# Substitutions in an antibody Fv against sulfurtransferase TusA

The target was sulfurtransferase TusA from Rhodobacterales: MEPTLTIDARGLLCPLPVLKLQKRIKSLAAGNVLELIADDPAAVIDVPHYCNESGNELVKTEERETSTAYFVRKIA

The starting Fv, numbered sequentially along each chain, was: VH: EVQLQQSGAELVKPGASVKLSCTASGFISDRTFFHWVKQRPEQGLEWIGRIYASLGYTKYDPKFQGKATITADTSSNSAYLQLSSLTSEDTAVYYCSRGDGTPELEYWGQGTLVTVSA VL: DIQMTQSPSSLSASLGGKVTITCKASQDVEDYLAWYQHKPGKGPRLLIHYASTLAPGIPSRFSGSGSGRDYSFSISNLEPEDIATYYCLQSLRGYTFGGGTKLEIK

The predicted pose of the binder on its target:
Amino acid sequence: MEPTLTIDARGLLCPLPVLKLQKRIKSLAAGNVLELIADDPAAVIDVPHYCNESGNELVKTEERETSTAYFVRKIA
Amino acid sequence: EVQLQQSGAELVKPGASVKLSCTASGFISDRTFFHWVKQRPEQGLEWIGRIYASLGYTKYDPKFQGKATITADTSSNSAYLQLSSLTSEDTAVYYCSRGDGTPELEYWGQGTLVTVSA
Amino acid sequence: DIQMTQSPSSLSASLGGKVTITCKASQDVEDYLAWYQHKPGKGPRLLIHYASTLAPGIPSRFSGSGSGRDYSFSISNLEPEDIATYYCLQSLRGYTFGGGTKLEIK
Repeated sequence: MEPTLTIDARGLLCPLPVLKLQKRIKSLAAGNVLELIADDPAAVIDVPHYCNESGNELVKTEERETSTAYFVRKIA
Repeated sequence: EVQLQQSGAELVKPGASVKLSCTASGFISDRTFFHWVKQRPEQGLEWIGRIYASLGYTKYDPKFQGKATITADTSSNSAYLQLSSLTSEDTAVYYCSRGDGTPELEYWGQGTLVTVSA
Repeated sequence: DIQMTQSPSSLSASLGGKVTITCKASQDVEDYLAWYQHKPGKGPRLLIHYASTLAPGIPSRFSGSGSGRDYSFSISNLEPEDIATYYCLQSLRGYTFGGGTKLEIK
């Protein structure tokens, strides 16, 4: 999956990765996908929570050696 | 509004441990963080660390790694700070703080004085 | 680690006047910068978050500005209740307080 935008939020504690996602996704067109890379394990709760509240779609997650990538599609 | 009630003042001997408590008036959510902050006499504020209450994940300032242990009990809406191997450097007021879905320290307790005296 | 340099360490001003306090970060904190008021015997109080946003219930005579590494906090129309120590806090990478500014009203 090829994202339109990647946010590297490694080293940031929740809720900061989601706050950065929320800010940047406003500039994307509907249907575009944003990749958020986070290593705070709490993001496994925080990112789906954001997606449910905002109406944007968590398309997939991708576990990596020291981080997780969350792929979020702008819906509205 | 969330209110934080901290446990009472402590007078302890060097080498001992102490456990401070902080109880919130509102429910702990899945986005609640508790923080602990230290203030030595006539000094500024120092961030000790925080806990993501529902998950138990902690982060400490390196200065307090090994000195402080932060825990939470979601069933009692409480967070705790344990300080080990107390010295005179640990004499301070300790504040708890809470944020919900924010990095900010939105709500504060009134502090707990810990005095370490031989 | 991000270090915060807060200036001045103390200041004195007249009722009805205006004061400005600054914080400089050792690196960009991306507006994750807050301002707190602390009075003896009480817990600190959040005044400003995200560099310039007033916390709920905080009067508009308190204001914040800045970006990147350089942030300012002002109190206009000073009142006796503003006697306190003020702190900045960065929250982008870990948490670091500024050294504080003790405000007196003469």

All structures and effects on binding were computed, and none was tested by experiment.

## 1. VL E30Y

With E30Y in CDR-L1, the binder was predicted to hold the target far more loosely. VL Glu30 had formed a salt bridge with Lys20 on a target helix. The tyrosine could not be placed with confidence, but losing the charge that complemented the lysine was a likely cause.

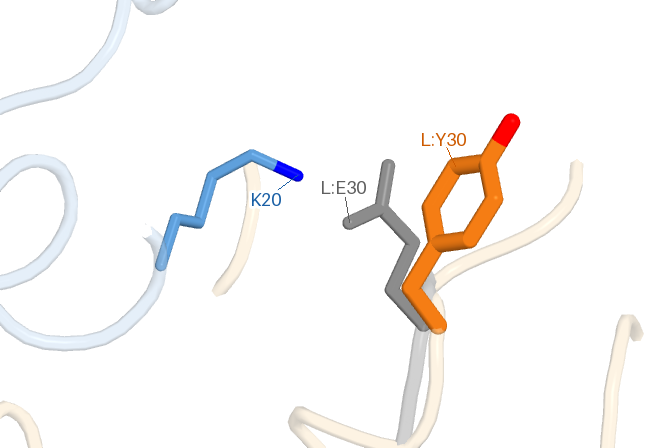
VL E30Y near target Lys20, with the old side chain in gray, the new one in orange and the target in blue. These views use one predicted model apiece and draw its polar contacts as dashes; the text counts only contacts that most of the models share.

## 2. VL Y50G

Y50G in CDR-L2 was expected to leave the complex about as stable. VL Tyr50 had hydrogen-bonded to target Lys23, whereas glycine made no lasting contact. That bond apparently contributed little, but removing it brought no advantage, and tyrosine stayed.

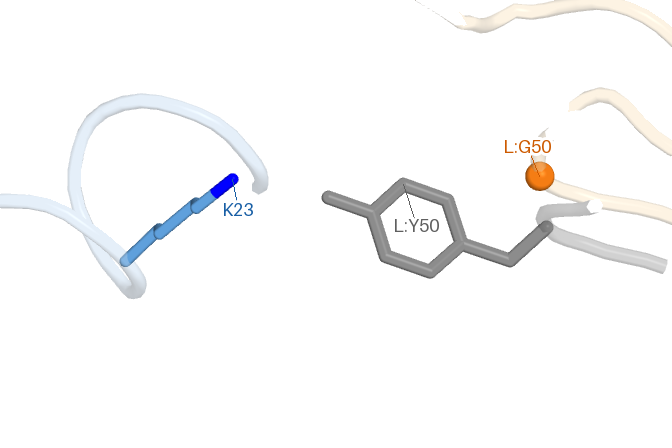
VL Y50G near target Lys23.

## 3. VL Y32V

Predicted binding remained comparable after Y32V in CDR-L1. Valine packed against target Leu16 as VL Tyr32 had, suggesting that a smaller hydrophobic group sufficed. The bond between VL Tyr50 and target Lys23 disappeared, again at no evident cost. The substitution was not kept.

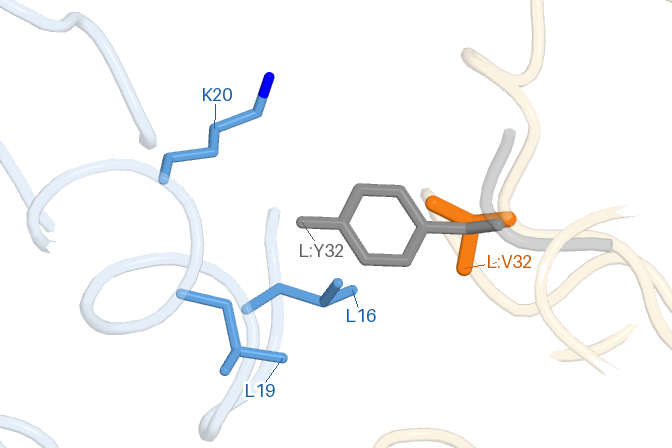
VL Y32V with target Leu16, Leu19 and Lys20.

## 4. VH F33I

In the model, F33I in CDR-H1 made the binder far stickier toward the target. VH Phe33 had rested against target Cys14 and Pro15, which isoleucine only grazed. Elsewhere, VH Arg31 gained a salt bridge with target Glu53, and VH Tyr52 a hydrogen bond to target Asp46. Removing the bulky ring may have let these neighbors settle closer. This variant became the working design.

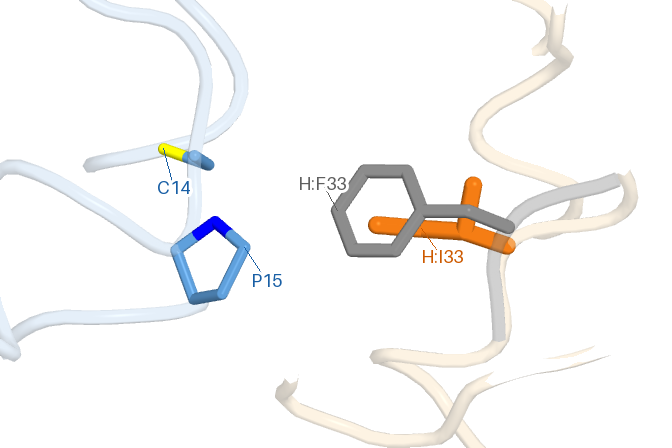
VH F33I beside target Cys14 and Pro15.

## 5. VH G99S

Once G99S was introduced into CDR-H3, the modeled binder held the target more tightly. Neither residue made steady contact with the target. However, VH Arg50 recovered its starting salt bridge with target Asp40 and VH Tyr52 reached target Ile45, while VH Arg31 let go of target Glu53. Serine, being less flexible than glycine, may have acted indirectly by steadying the loop. It was carried forward.

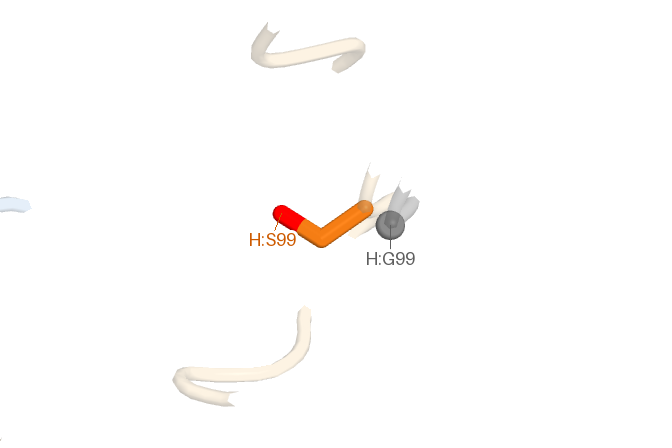
VH G99S, with no target residue close enough to be drawn.

## 6. VH Y57H

Y57H in CDR-H2 was expected to weaken the complex greatly. VH Tyr57 had covered Pro41 and Ala42 on a target helix, and histidine reached only Pro41. Its smaller, more polar ring was probably a poorer cover for this nonpolar patch. Tyrosine was retained.

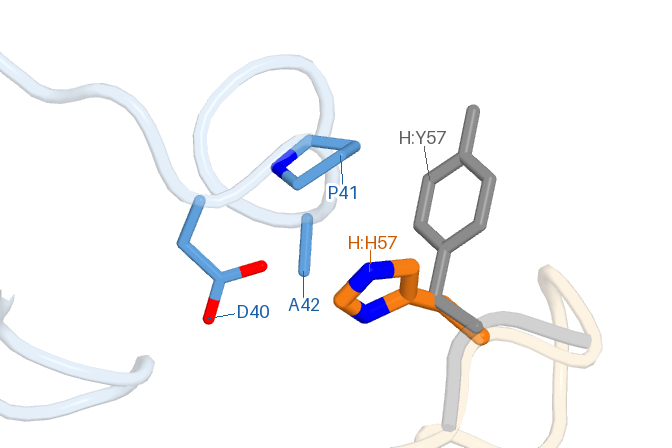
VH Y57H with target Asp40, Pro41 and Ala42.

## 7. VH Y52S

Predicted binding deteriorated after Y52S in CDR-H2. VH Tyr52 had packed against target Ala42 and Ile45 and hydrogen-bonded to Asp46. Serine kept none of these contacts, and VH Arg31 also lost its salt bridge with target Asp46. A hydroxyl apparently was of little use without the ring to carry it to the target.

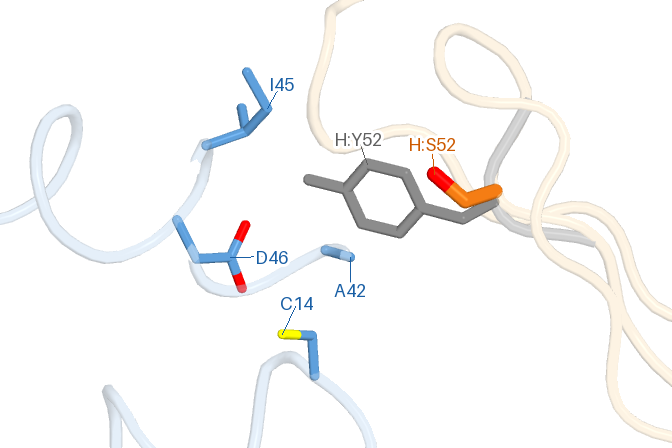
VH Y52S with target Cys14, Ala42, Ile45 and Asp46.

## 8. VH R50K

R50K in CDR-H2 rendered the modeled binder far less sticky. Like VH Arg50, lysine lay against target Leu13 and hydrogen-bonded to the Cys14 backbone, but it missed the salt bridge with Asp40. VH Tyr52 also slipped off target Ile45. Charge alone was evidently insufficient: arginine's broad guanidinium group could probably engage two polar partners where lysine's amine managed one.

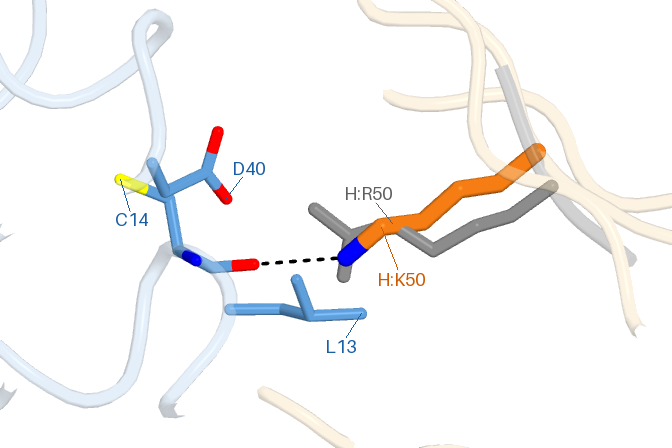
VH R50K with target Leu13, Cys14 and Asp40.

## 9. VH Y52L

With Y52L, the binder was predicted to grip the target more loosely. Leucine kept the contact with target Ala42 but lost Ile45 and the hydrogen bond to Asp46, and VH Leu55 came away from target Ala42. Taken with the serine result, this suggested that the position benefited from tyrosine's combination of reach, ring and hydroxyl.

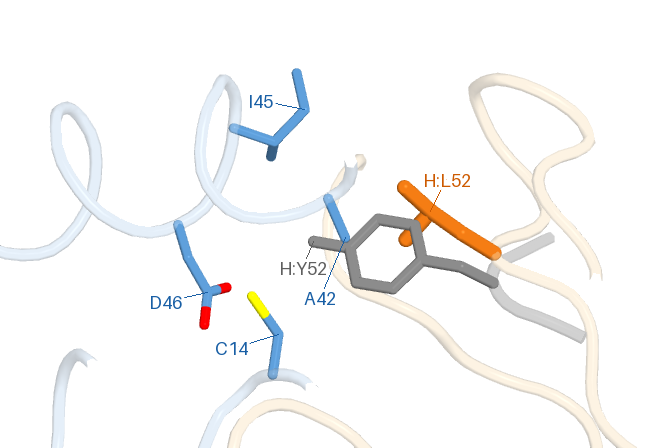
VH Y52L with target Cys14, Ala42, Ile45 and Asp46.

## 10. VL S91K

S91K in CDR-L3 was expected to weaken the complex. Both serine and lysine merely brushed target Leu16. VH Pro103 gained packing against target Pro15, while VH Tyr52 lost target Ile45. These shifts did not clearly explain the result, though an unpaired charge near a hydrophobic surface may have been costly. Serine stayed.

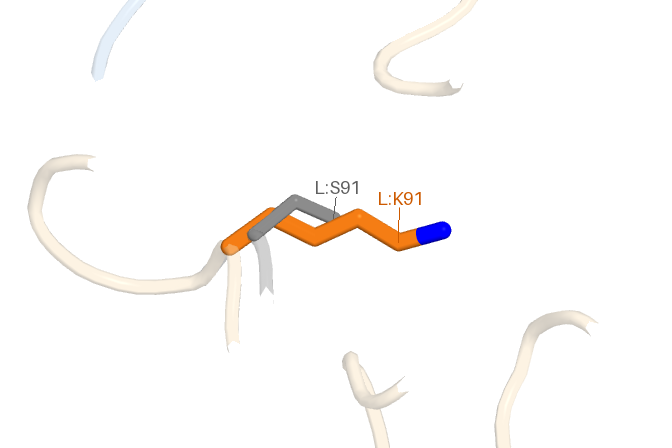
VL S91K, with no target residue near enough to be shown.

## 11. VH G101I

Computed binding worsened after G101I in CDR-H3. VH Gly101 had been in marginal contact with target Pro15, and isoleucine added only an equally faint touch on Leu19. The contacts offered no clear cause; the branched side chain may have hindered a loop shape open to glycine. The substitution was dropped.

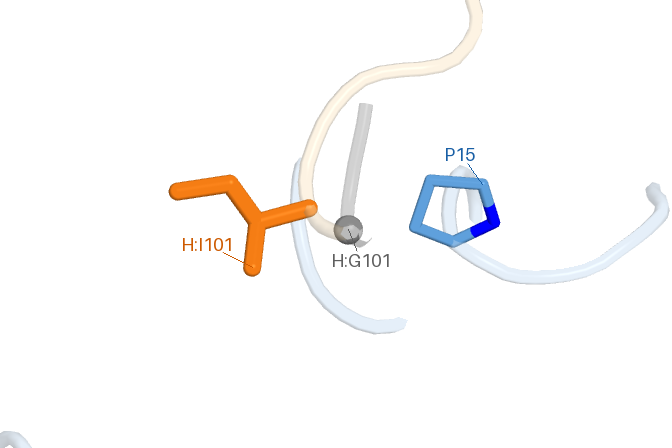
VH G101I beside target Pro15.

## 12. VH R31L

In the model, R31L in CDR-H1 left the binder about as sticky as before. VH Arg31 had formed a salt bridge with target Asp46 and both hydrogen-bonded to and leaned on His49. Leucine packed against both residues, while VH Tyr52 lost target Ile45. Nonpolar contact seemed able to replace the polar bonds here, but the working design kept arginine.

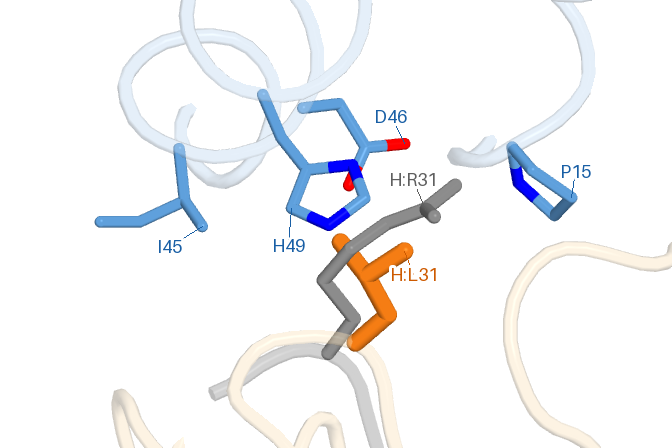
VH R31L with target Pro15, Ile45, Asp46 and His49.

## 13. VH L55I

Once L55I was made in CDR-H2, the binder was predicted to hold the target more tightly. Isoleucine touched target Ala42 and Ile45 just as leucine had. The gains were nearby, where VH Tyr52 added packing against target Cys14 and VH Tyr57 against target Asp40. Moving the branch closer to the backbone may have seated the loop more snugly. Ile55 joined the working design.

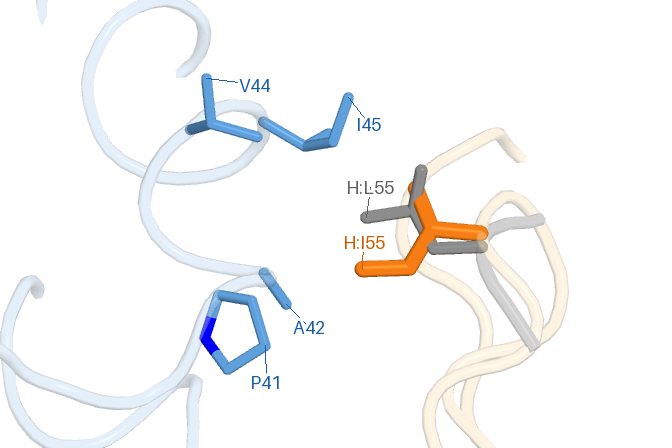
VH L55I with target Pro41, Ala42, Val44 and Ile45.

## 14. VH T102W

T102W in CDR-H3 was expected to leave the complex essentially unchanged. Despite its size, tryptophan only skimmed target Pro15, as threonine had. The extra bulk apparently found no surface to cover and was not adopted.

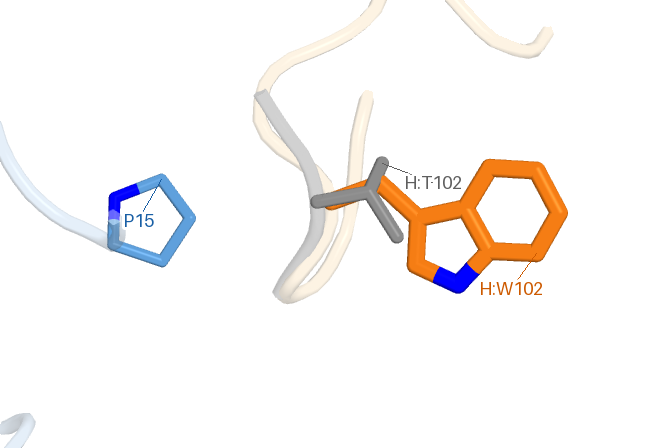
VH T102W beside target Pro15.

## 15. VH Y52L

Predicted binding deteriorated sharply after Y52L, this time alongside VH Ile55. Of tyrosine's target partners, Cys14, Ala42, Ile45 and Asp46, leucine kept only Ala42. VH Ile55 also lost target Ala42, and VH Tyr57 lost target Asp40. The penalty was larger than in round 9, perhaps because more of the loop's packing now depended on Tyr52.

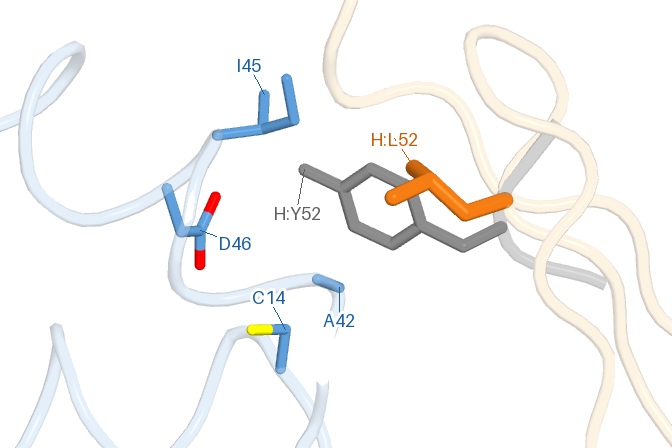
VH Y52L with target Cys14, Ala42, Ile45 and Asp46.

## 16. VL E30Y

Tried on the current working design, E30Y rendered the modeled binder far less sticky. The salt bridge with target Lys20 vanished, tyrosine found no stable partner, and VL Arg93 lost its packing against target Leu12. As in round 1, the result suggested that this charge pair anchored VL. Glutamate stayed.

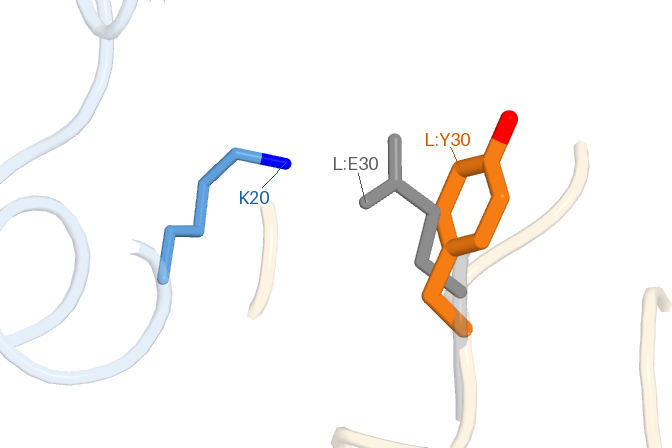
VL E30Y near target Lys20.

## 17. VL L92I

With L92I in CDR-L3, the binder was predicted to hold the target about as before. VL Leu92 had lightly touched target Leu12, Leu16 and Lys20, whereas isoleucine packed against Leu16 alone. One firmer contact apparently balanced the faint ones, and leucine was retained.

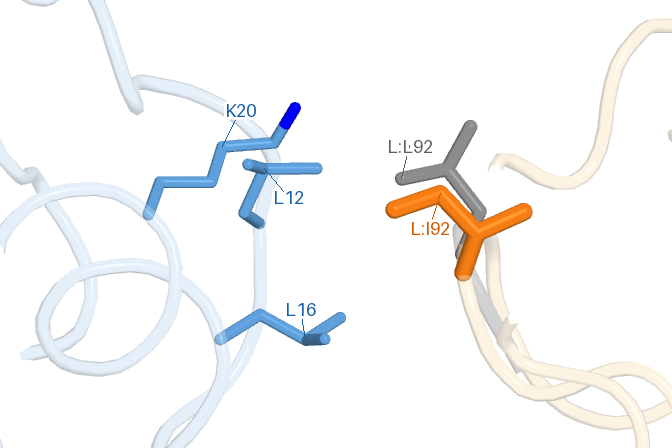
VL L92I with target Leu12, Leu16 and Lys20.

## What the predictions favored

The best design carried VH F33I, G99S and L55I, and was predicted to bind far better than the start, with a confidently modeled interface.

Its sequence was: VH: EVQLQQSGAELVKPGASVKLSCTASGFISDRTIFHWVKQRPEQGLEWIGRIYASIGYTKYDPKFQGKATITADTSSNSAYLQLSSLTSEDTAVYYCSRSDGTPELEYWGQGTLVTVSA VL: DIQMTQSPSSLSASLGGKVTITCKASQDVEDYLAWYQHKPGKGPRLLIHYASTLAPGIPSRFSGSGSGRDYSFSISNLEPEDIATYYCLQSLRGYTFGGGTKLEIK

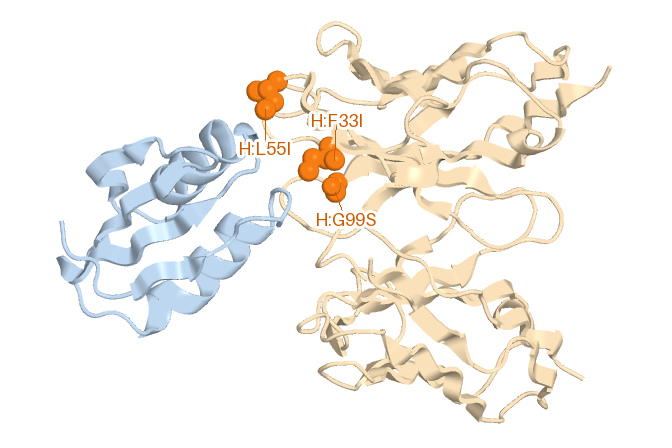
The final complex, with the target in pale blue, the binder in pale orange and the side chains that differ from the start as orange spheres.

The predictions favored an interface centered on CDR-H2. VH position 50 called for arginine, linking target Asp40 and the Cys14 backbone. Position 52 called for tyrosine, packing against target Cys14, Ala42 and Ile45 while bonding to Asp46. Isoleucine at 55 and tyrosine at 57 completed the cover of the target's Asp40 to Ile45 stretch. On VL, the models favored glutamate at 30 opposite target Lys20.

Around this core, isoleucine at VH 33 and serine at VH 99 improved predicted binding, apparently through contacts made by other residues. VH 31 and 102 and VL 32, 50 and 92 each tolerated the one alternative tried. The predictions argued against replacing VH Arg50 with lysine, shrinking VH Tyr52 or Tyr57, trading VL Glu30 for tyrosine, and putting lysine at VL 91 or isoleucine at VH 101.